# Ranking nanobody variants against a Halomonas glycosyltransferase 28 domain protein

The target, a glycosyltransferase 28 domain-containing protein from Halomonas (possibly just one domain of it): MIFITVGTQLPFDRLLETFAEWRDTSGYIGEVVAQVGESSEFTHPHMKVFKTLSSDEYYQWFCQAQGIVSHAGMGSILSCLDHGKRGVFLPRQYALAEHRNDHQLDTAKAFTGRFPTLSFCSNKQAFFTALDELINPDAAYQLSGQKSQNNELGRHIAEHLGIKGRKL

The starting binder, a 120-residue nanobody: QLQLVESGGGLVQAGGSMRLSCAASGTLSIHAMGWHRQAPGKQRELVARIPDDGTYYDDSVKGRFTISRDNTKNTVYLQMNSLKVEDTAVYYCAAISKRSLRLSGYITYWGQGTQVTVSS

Structure prediction before any mutation:
Amino acid sequence: MIFITVGTQLPFDRLLETFAEWRDTSGYIGEVVAQVGESSEFTHPHMKVFKTLSSDEYYQWFCQAQGIVSHAGMGSILSCLDHGKRGVFLPRQYALAEHRNDHQLDTAKAFTGRFPTLSFCSNKQAFFTALDELINPDAAYQLSGQKSQNNELGRHIAEHLGIKGRKL
Amino acid sequence: QLQLVESGGGLVQAGGSMRLSCAASGTLSIHAMGWHRQAPGKQRELVARIPDDGTYYDDSVKGRFTISRDNTKNTVYLQMNSLKVEDTAVYYCAAISKRSLRLSGYITYWGQGTQVTVSS
């Protein structure tokens, strides 16, 4: 199954609607669970939608997922590294009224190419391509030692960007 | 397993036309076939896809490109007309199939890619 999360602060319906379009154009019928945020009115007949999740519920869905789809928020990125999850990320954009700045674009730029399990997408077409790869069960998997090394690199990048500790 | 064999790439002048073909071999059920492209320094991007019902085109190719599918041969075609220099890329065929009847999950298979170069 795929777990979609937009974080806890702001709605991100463009992520959810773009994912749904990918589902319709790919023929994917696997289980989808989405945390859409408190203020979102997003619904979809083929997705299991939650406005919010408890920490335990979030962790259980996250751990069951074969892949994570999220905004380019530091919490979601570091959680993928911490749990050895594959992730596809779409940055929020100021120009689309999705965030008060473009810090997520800076975050995506800093992480791009550093972790083979993480994809940061600049547009819908790249997002669709990354999702096609996400459903492949033969994708590379992290070893325990590599997972620890990736966590350290991820934390260092976060400190360089001036981002320290944040909610999932 | 599923193998994808691409053909039809090459060099063409701007304003010209080209047809790409991709044949899938194997016994797997295919849910969707399509074409992606990767220009130098860019991410691989979906160009067109033909699932069981309907078609998808990226906005930059609508009206110029046509995707079609021959289900009797498991072959997808991309007819590219009014080609622009910006269409220069490696074009990859992709197919999405179920992993098995007993396991939930999907597999995306990729071709090796074929170069399309549009010269001015």

The site is mostly helical and joins two stretches of the target, roughly E21 to G30 and F120 to P137. The nanobody meets the second largely with its framework: H36, Q43 to L46, and W110. Its CDR2 reaches target T25, Q125, F128 and D132, while CDR3 touches S26, Y28, I29, D132, I135 and P137. Numbering is sequential along each chain, with no antibody scheme applied.

All structures and outcomes here are computed by a predictive model, not measured. Each round makes one or two swaps in the baseline, meaning the best design so far.

## CDR2 and CDR3 across the target helices

Round 1 is P51Y/I107Y, and predicted binding strength shrinks. In the baseline, binder P51 rests on target T25, and binder I107 only grazes target N136. The variant has no reliable pose, so its contacts are unknown. Two bulky rings may be hard to accommodate, or CDR2 may miss the stiffness of proline, but neither swap can be blamed alone.

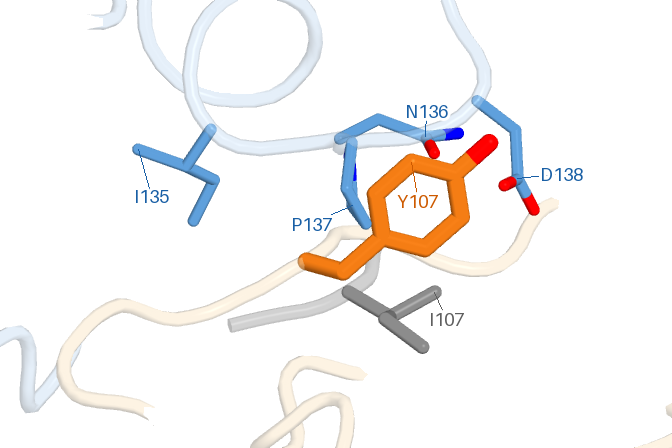
I107Y laid onto the baseline pose near target I135 to D138, with the old side chain gray, the new one orange and target residues blue. Here and below, any dashes link polar atoms that lie close in one sampled model; the text counts only contacts that most of the models share.

Round 2 tries D58I/Y106N, and the computed verdict is a setback. Binder D58 hydrogen-bonds to target Q125, which an isoleucine side chain cannot do. Binder Y106 lies against target Y28, I29 and I135 and bonds to the I29 backbone. Asparagine offers that patch much less nonpolar surface. Either loss could matter, and the model cannot place the variant with confidence.

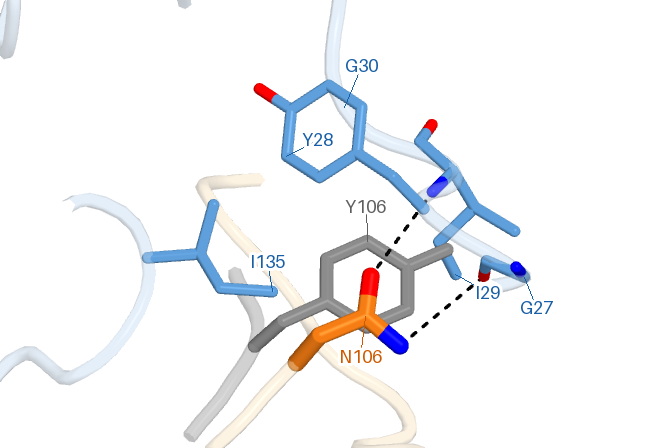
Y106N beside target G27 to G30 and I135.

In round 3, the modelled I96V variant binds less favorably than the baseline. Binder I96, at the start of CDR3, sits against target S26. Valine keeps the branched, nonpolar character and is just one carbon smaller, yet no dependable pose emerges. This suggests that the reach of the side chain matters here.

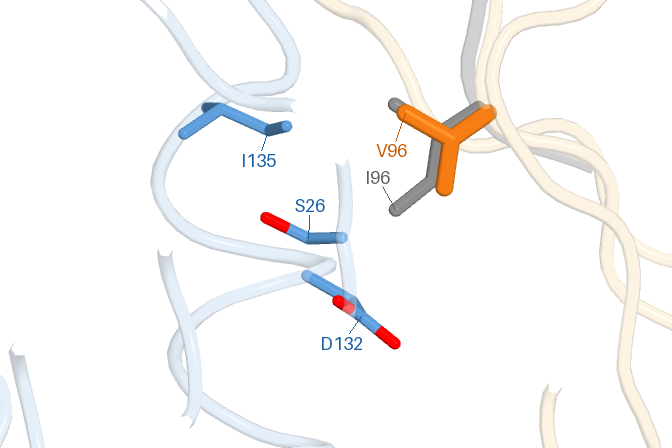
I96V overlaid on the baseline pose, with target S26, D132 and I135.

Round 4 is R49K, whose predicted binding trails the baseline's. Binder R49 forms a salt bridge with target D132. Lysine keeps the positive charge, but the variant's placement becomes uncertain. Charge alone appears insufficient: arginine's longer reach and flat guanidinium group probably suit this carboxylate better.

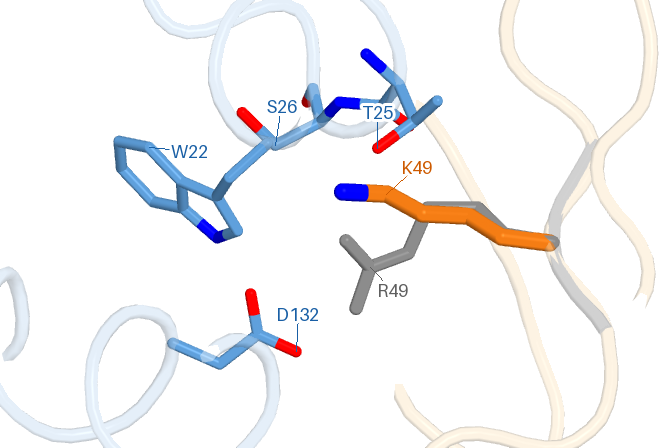
R49K on the baseline pose, with target W22, T25, S26 and D132.

With Y56K in round 5, the target is expected to find the nanobody a looser partner. The ring of binder Y56 leans on target T25 and F128, spanning both stretches of the site. There is no trustworthy pose for the variant, but a flexible, charged chain is plausibly a poor substitute for a ring beside phenylalanine.

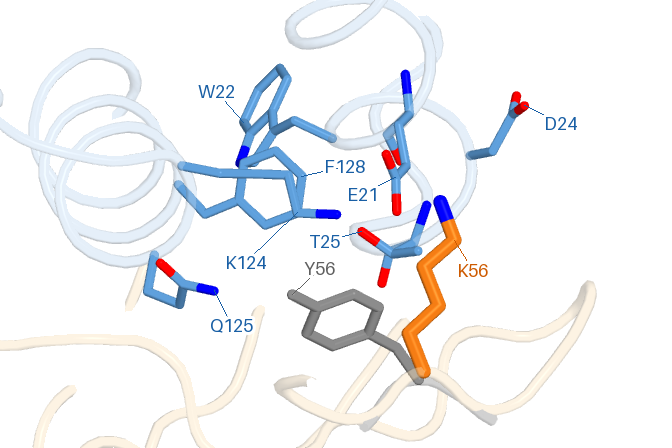
Y56K superimposed on the baseline pose, among target residues including T25, Q125 and F128.

Round 6 pairs I96R/Y106F, which the model says likely diminishes binding. Phenylalanine keeps the ring at binder position 106 but lacks the hydroxyl for bonding to the target I29 backbone. Arginine puts a long, charged chain where isoleucine met target S26. With no convincing pose, the two effects cannot be separated.

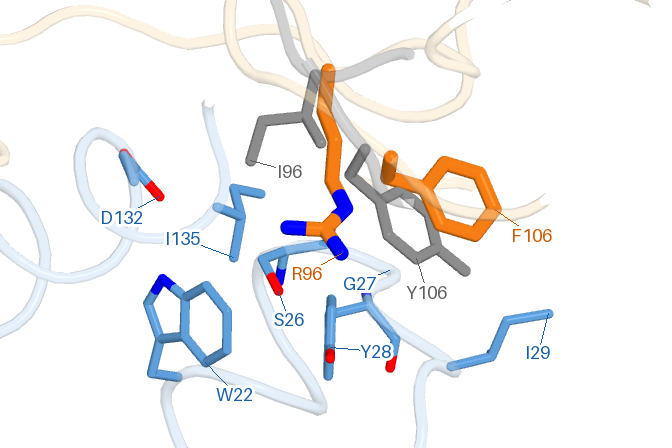
I96R/Y106F laid onto the baseline pose near target S26 to I29 and I135.

For Y56M/D58S in round 7, predicted binding weakens. Methionine is nonpolar but lacks the flat face that binder Y56 presents to target T25 and F128. Serine is shorter than the aspartate that bonds to target Q125. The model settles on no clear arrangement, so the result speaks only to the pair.

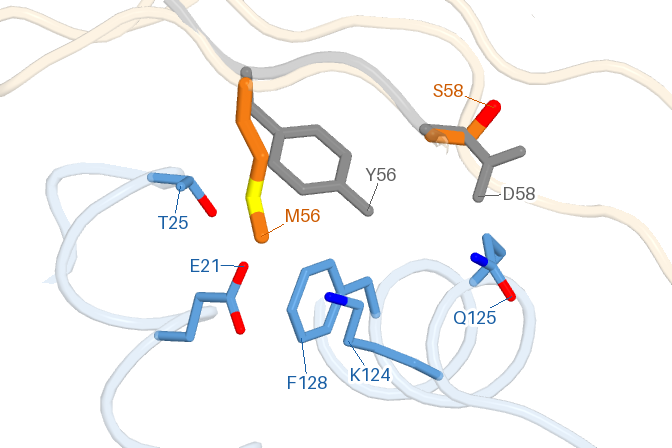
Y56M/D58S on the baseline pose, with target E21, T25, K124, Q125 and F128.

Round 8, Y56H/Y106T, comes out as a predicted setback. Both binder tyrosines give way to smaller polar residues, which could mean less cover for target F128 on one side and Y28 and I135 on the other. That is an inference from the old contacts, since the new complex is too uncertain to read.

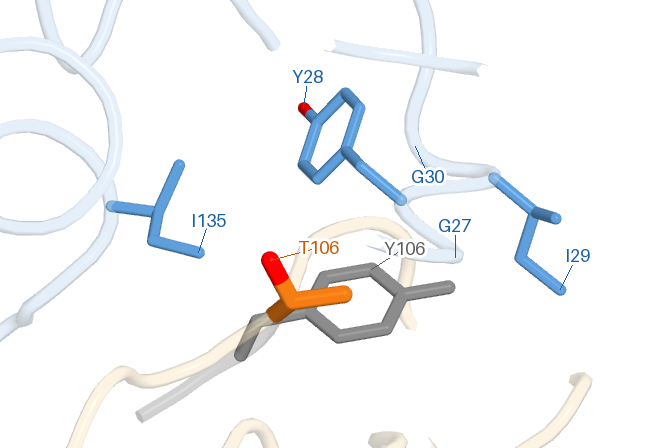
Y106T overlaid on the baseline pose beside target G27 to G30 and I135.

## CDR3 and the target loop around I29

Round 9 tests Y106W alone, and in the model it binds less favorably than the baseline. Tryptophan offers more aromatic surface to target Y28, I29 and I135, but it has a different shape and no hydroxyl. No reliable pose results, and a larger ring does not seem to be what this patch needs. The starting design is still the baseline.

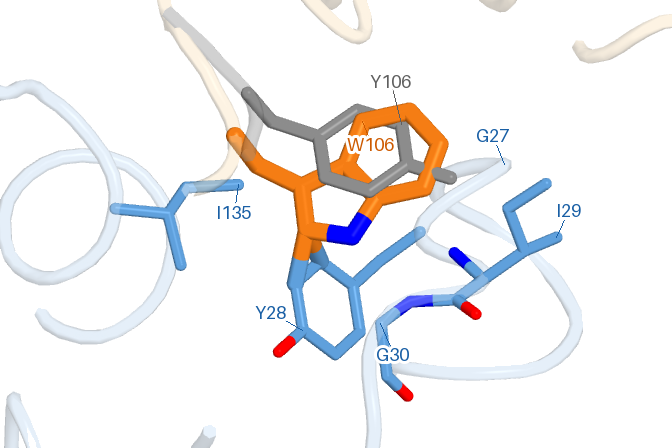
Y106W with target G27 to G30 and I135.

Round 10 is K98R, and its predicted binding surpasses the baseline's. Binder K98 has no steady contact with the target, whereas R98 just brushes target I29. Elsewhere, the backbone of binder T108 gains a hydrogen bond to target N136. The direct contact is too light to explain much, so arginine may also help by shifting how CDR3 sits. K98R is carried forward.

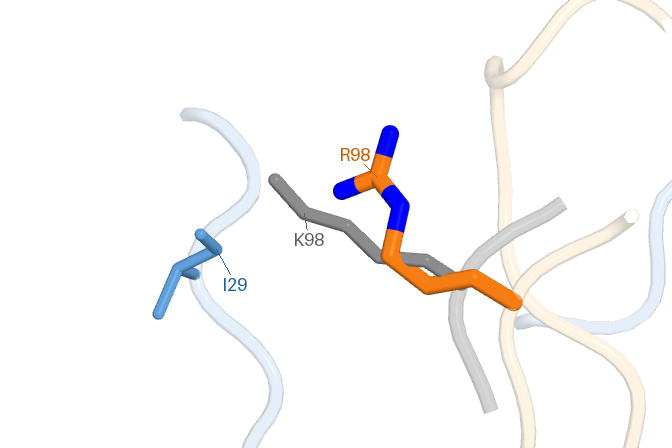
K98R next to target I29.

Adding R99S/Y106I in round 11 is expected to give the target a tighter partner. Binder R99 lay against target P137, while S99 makes no lasting contact. Binder position 106 gives up target Y28, I135 and the bond to the I29 backbone, and the isoleucine settles against target W22, a reasonable partner for a branched hydrocarbon.

The change spreads. Binder H31 now meets target G27, binder P51 leaves target T25, and the hydrogen bonds from binder H36 to target D132 and from binder T108 to target N136 disappear. Perhaps the loops find a better overall seat, though the contacts alone do not explain the gain and neither swap is isolated. Both join the baseline.

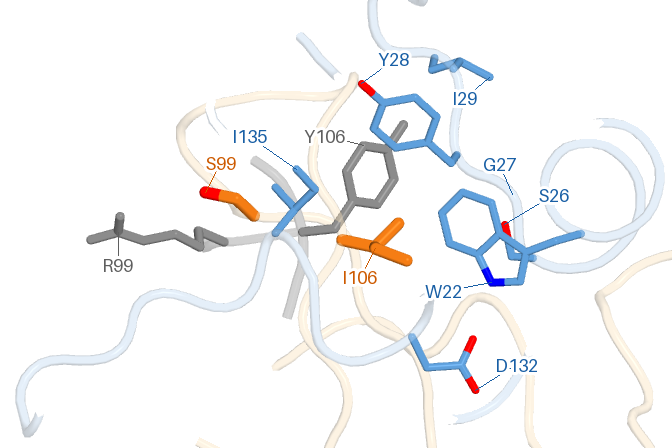
R99S/Y106I with target W22, S26 to I29, D132 and I135.

## CDR1 and CDR3 at target S26 and G27

Round 12 is H31A, which by the model's account likely diminishes binding a great deal. Binder H31 fits against target G27, whereas alanine only skims S26 and G27. Binder Y56 moves from target T25 to K124, and binder I106 picks up target Y28, without making up the difference. Glycine leaves its backbone accessible, and histidine probably has the reach to cover it where a methyl group does not. H31 stays.

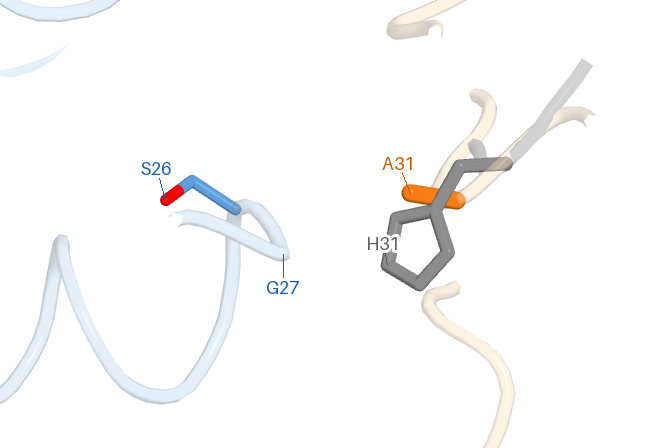
H31A facing target S26 and G27.

For I96L/I107V in round 13, computed binding strength falls sharply. The immediate partners are unchanged: binder position 96 still meets target S26, and 107 still meets target P137. Nearby, binder I106 trades target W22 for G27, while binder S104 gains contact with target Y28 and a backbone-to-backbone bond with I29. One reading is that CDR3 slips into a poorer arrangement in which the new contacts cannot replace W22. Which swap is responsible is unknown, and neither is kept.

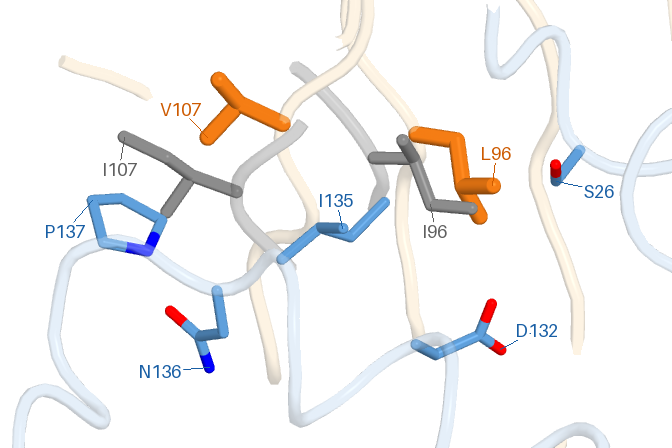
I96L/I107V with target S26, D132 and I135 to P137.

Round 14 combines H31A/S99R, and the prediction is a large setback. It removes the binder histidine that covers target G27 and restores arginine where S99 had no steady contact. The variant cannot be placed reliably. H31A alone is already very costly on this baseline, so the safe conclusion is that arginine at 99 does not rescue it.

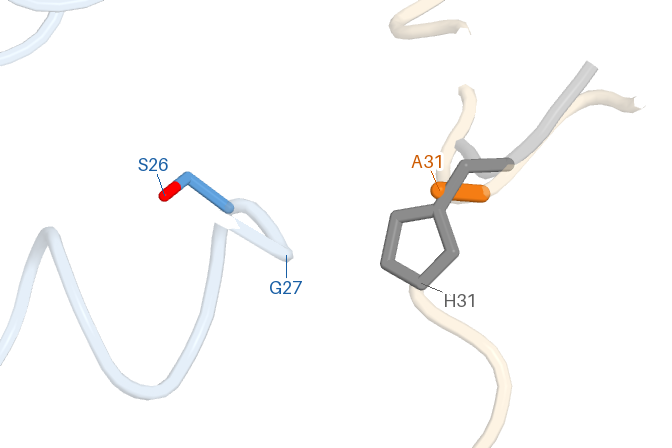
H31A shown with target S26 and G27.

## CDR2 at target Q125 and the middle of CDR3

In round 15, the modelled D58S/R102G variant binds more favorably than the baseline. Binder S58 still touches target Q125 but loses the aspartate's hydrogen bond. Binder Y56 now bonds to Q125 instead and leaves target T25. Binder R102 only grazed target Q66, and G102 has no steady contact. At target G27, binder H31 gains a hydrogen bond to the backbone and binder R98 moves into contact.

Serine may leave room for Y56 to turn, and glycine may let CDR3 relax toward the target loop. D58S also appears in round 7, with a different partner swap, a different baseline and the opposite result, so it cannot take the credit alone. Both swaps are kept.

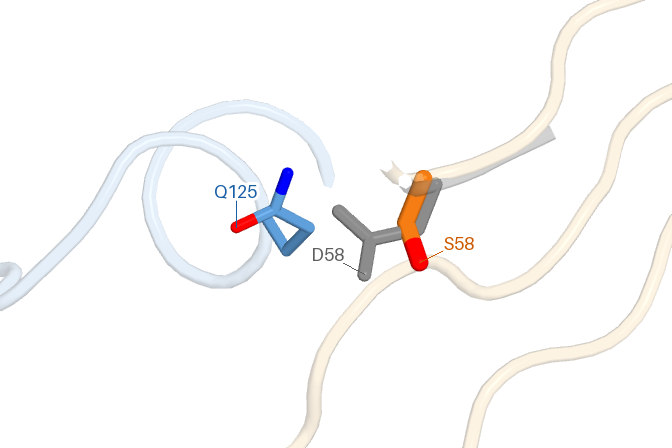
D58S beside target Q125.

## The whole interface

The best design of the series is D58S/K98R/R99S/R102G/Y106I. Its predicted binding ranks far above the start's, and its modelled interface is confident.

Its sequence: QLQLVESGGGLVQAGGSMRLSCAASGTLSIHAMGWHRQAPGKQRELVARIPDDGTYYSDSVKGRFTISRDNTKNTVYLQMNSLKVEDTAVYYCAAISRSSLGLSGIITYWGQGTQVTVSS

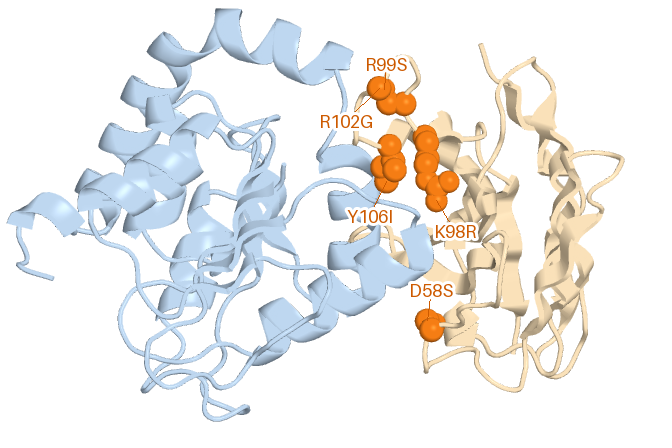
The final complex, with the target pale blue, the binder pale orange and side chains that differ from the start as orange spheres.

The predictions favor a binder that lays its framework along the target from F120 to E133. Binder Q43 and E45 supply polar groups to target F120, S122 and N123. Binder H36 and the R44 and L46 backbones bond to target T129, with L46 also covering F128 and W110 meeting T129 and E133. These positions are never varied, so their importance is inferred from contacts alone.

In CDR2, the model prefers arginine at 49 for target D132 and tyrosine at 56 for F128 and Q125, with serine acceptable at 58 in the final setting. Across target W22 to I29, it favors binder histidine at 31 and arginine at 98 to reach the G27 backbone, and isoleucine at 96 against S26. Isoleucine at 106 suits target W22 and Y28, although it and the small residues at 99 and 102 are supported only as parts of pairs.

The predictions argue against trimming binder H31, putting lysine at 56 or enlarging 106 to tryptophan. They also warn against assuming that a similar side chain will do: R49K and I96V each weaken modelled binding, so reach and shape appear to matter even when charge or nonpolar character is preserved.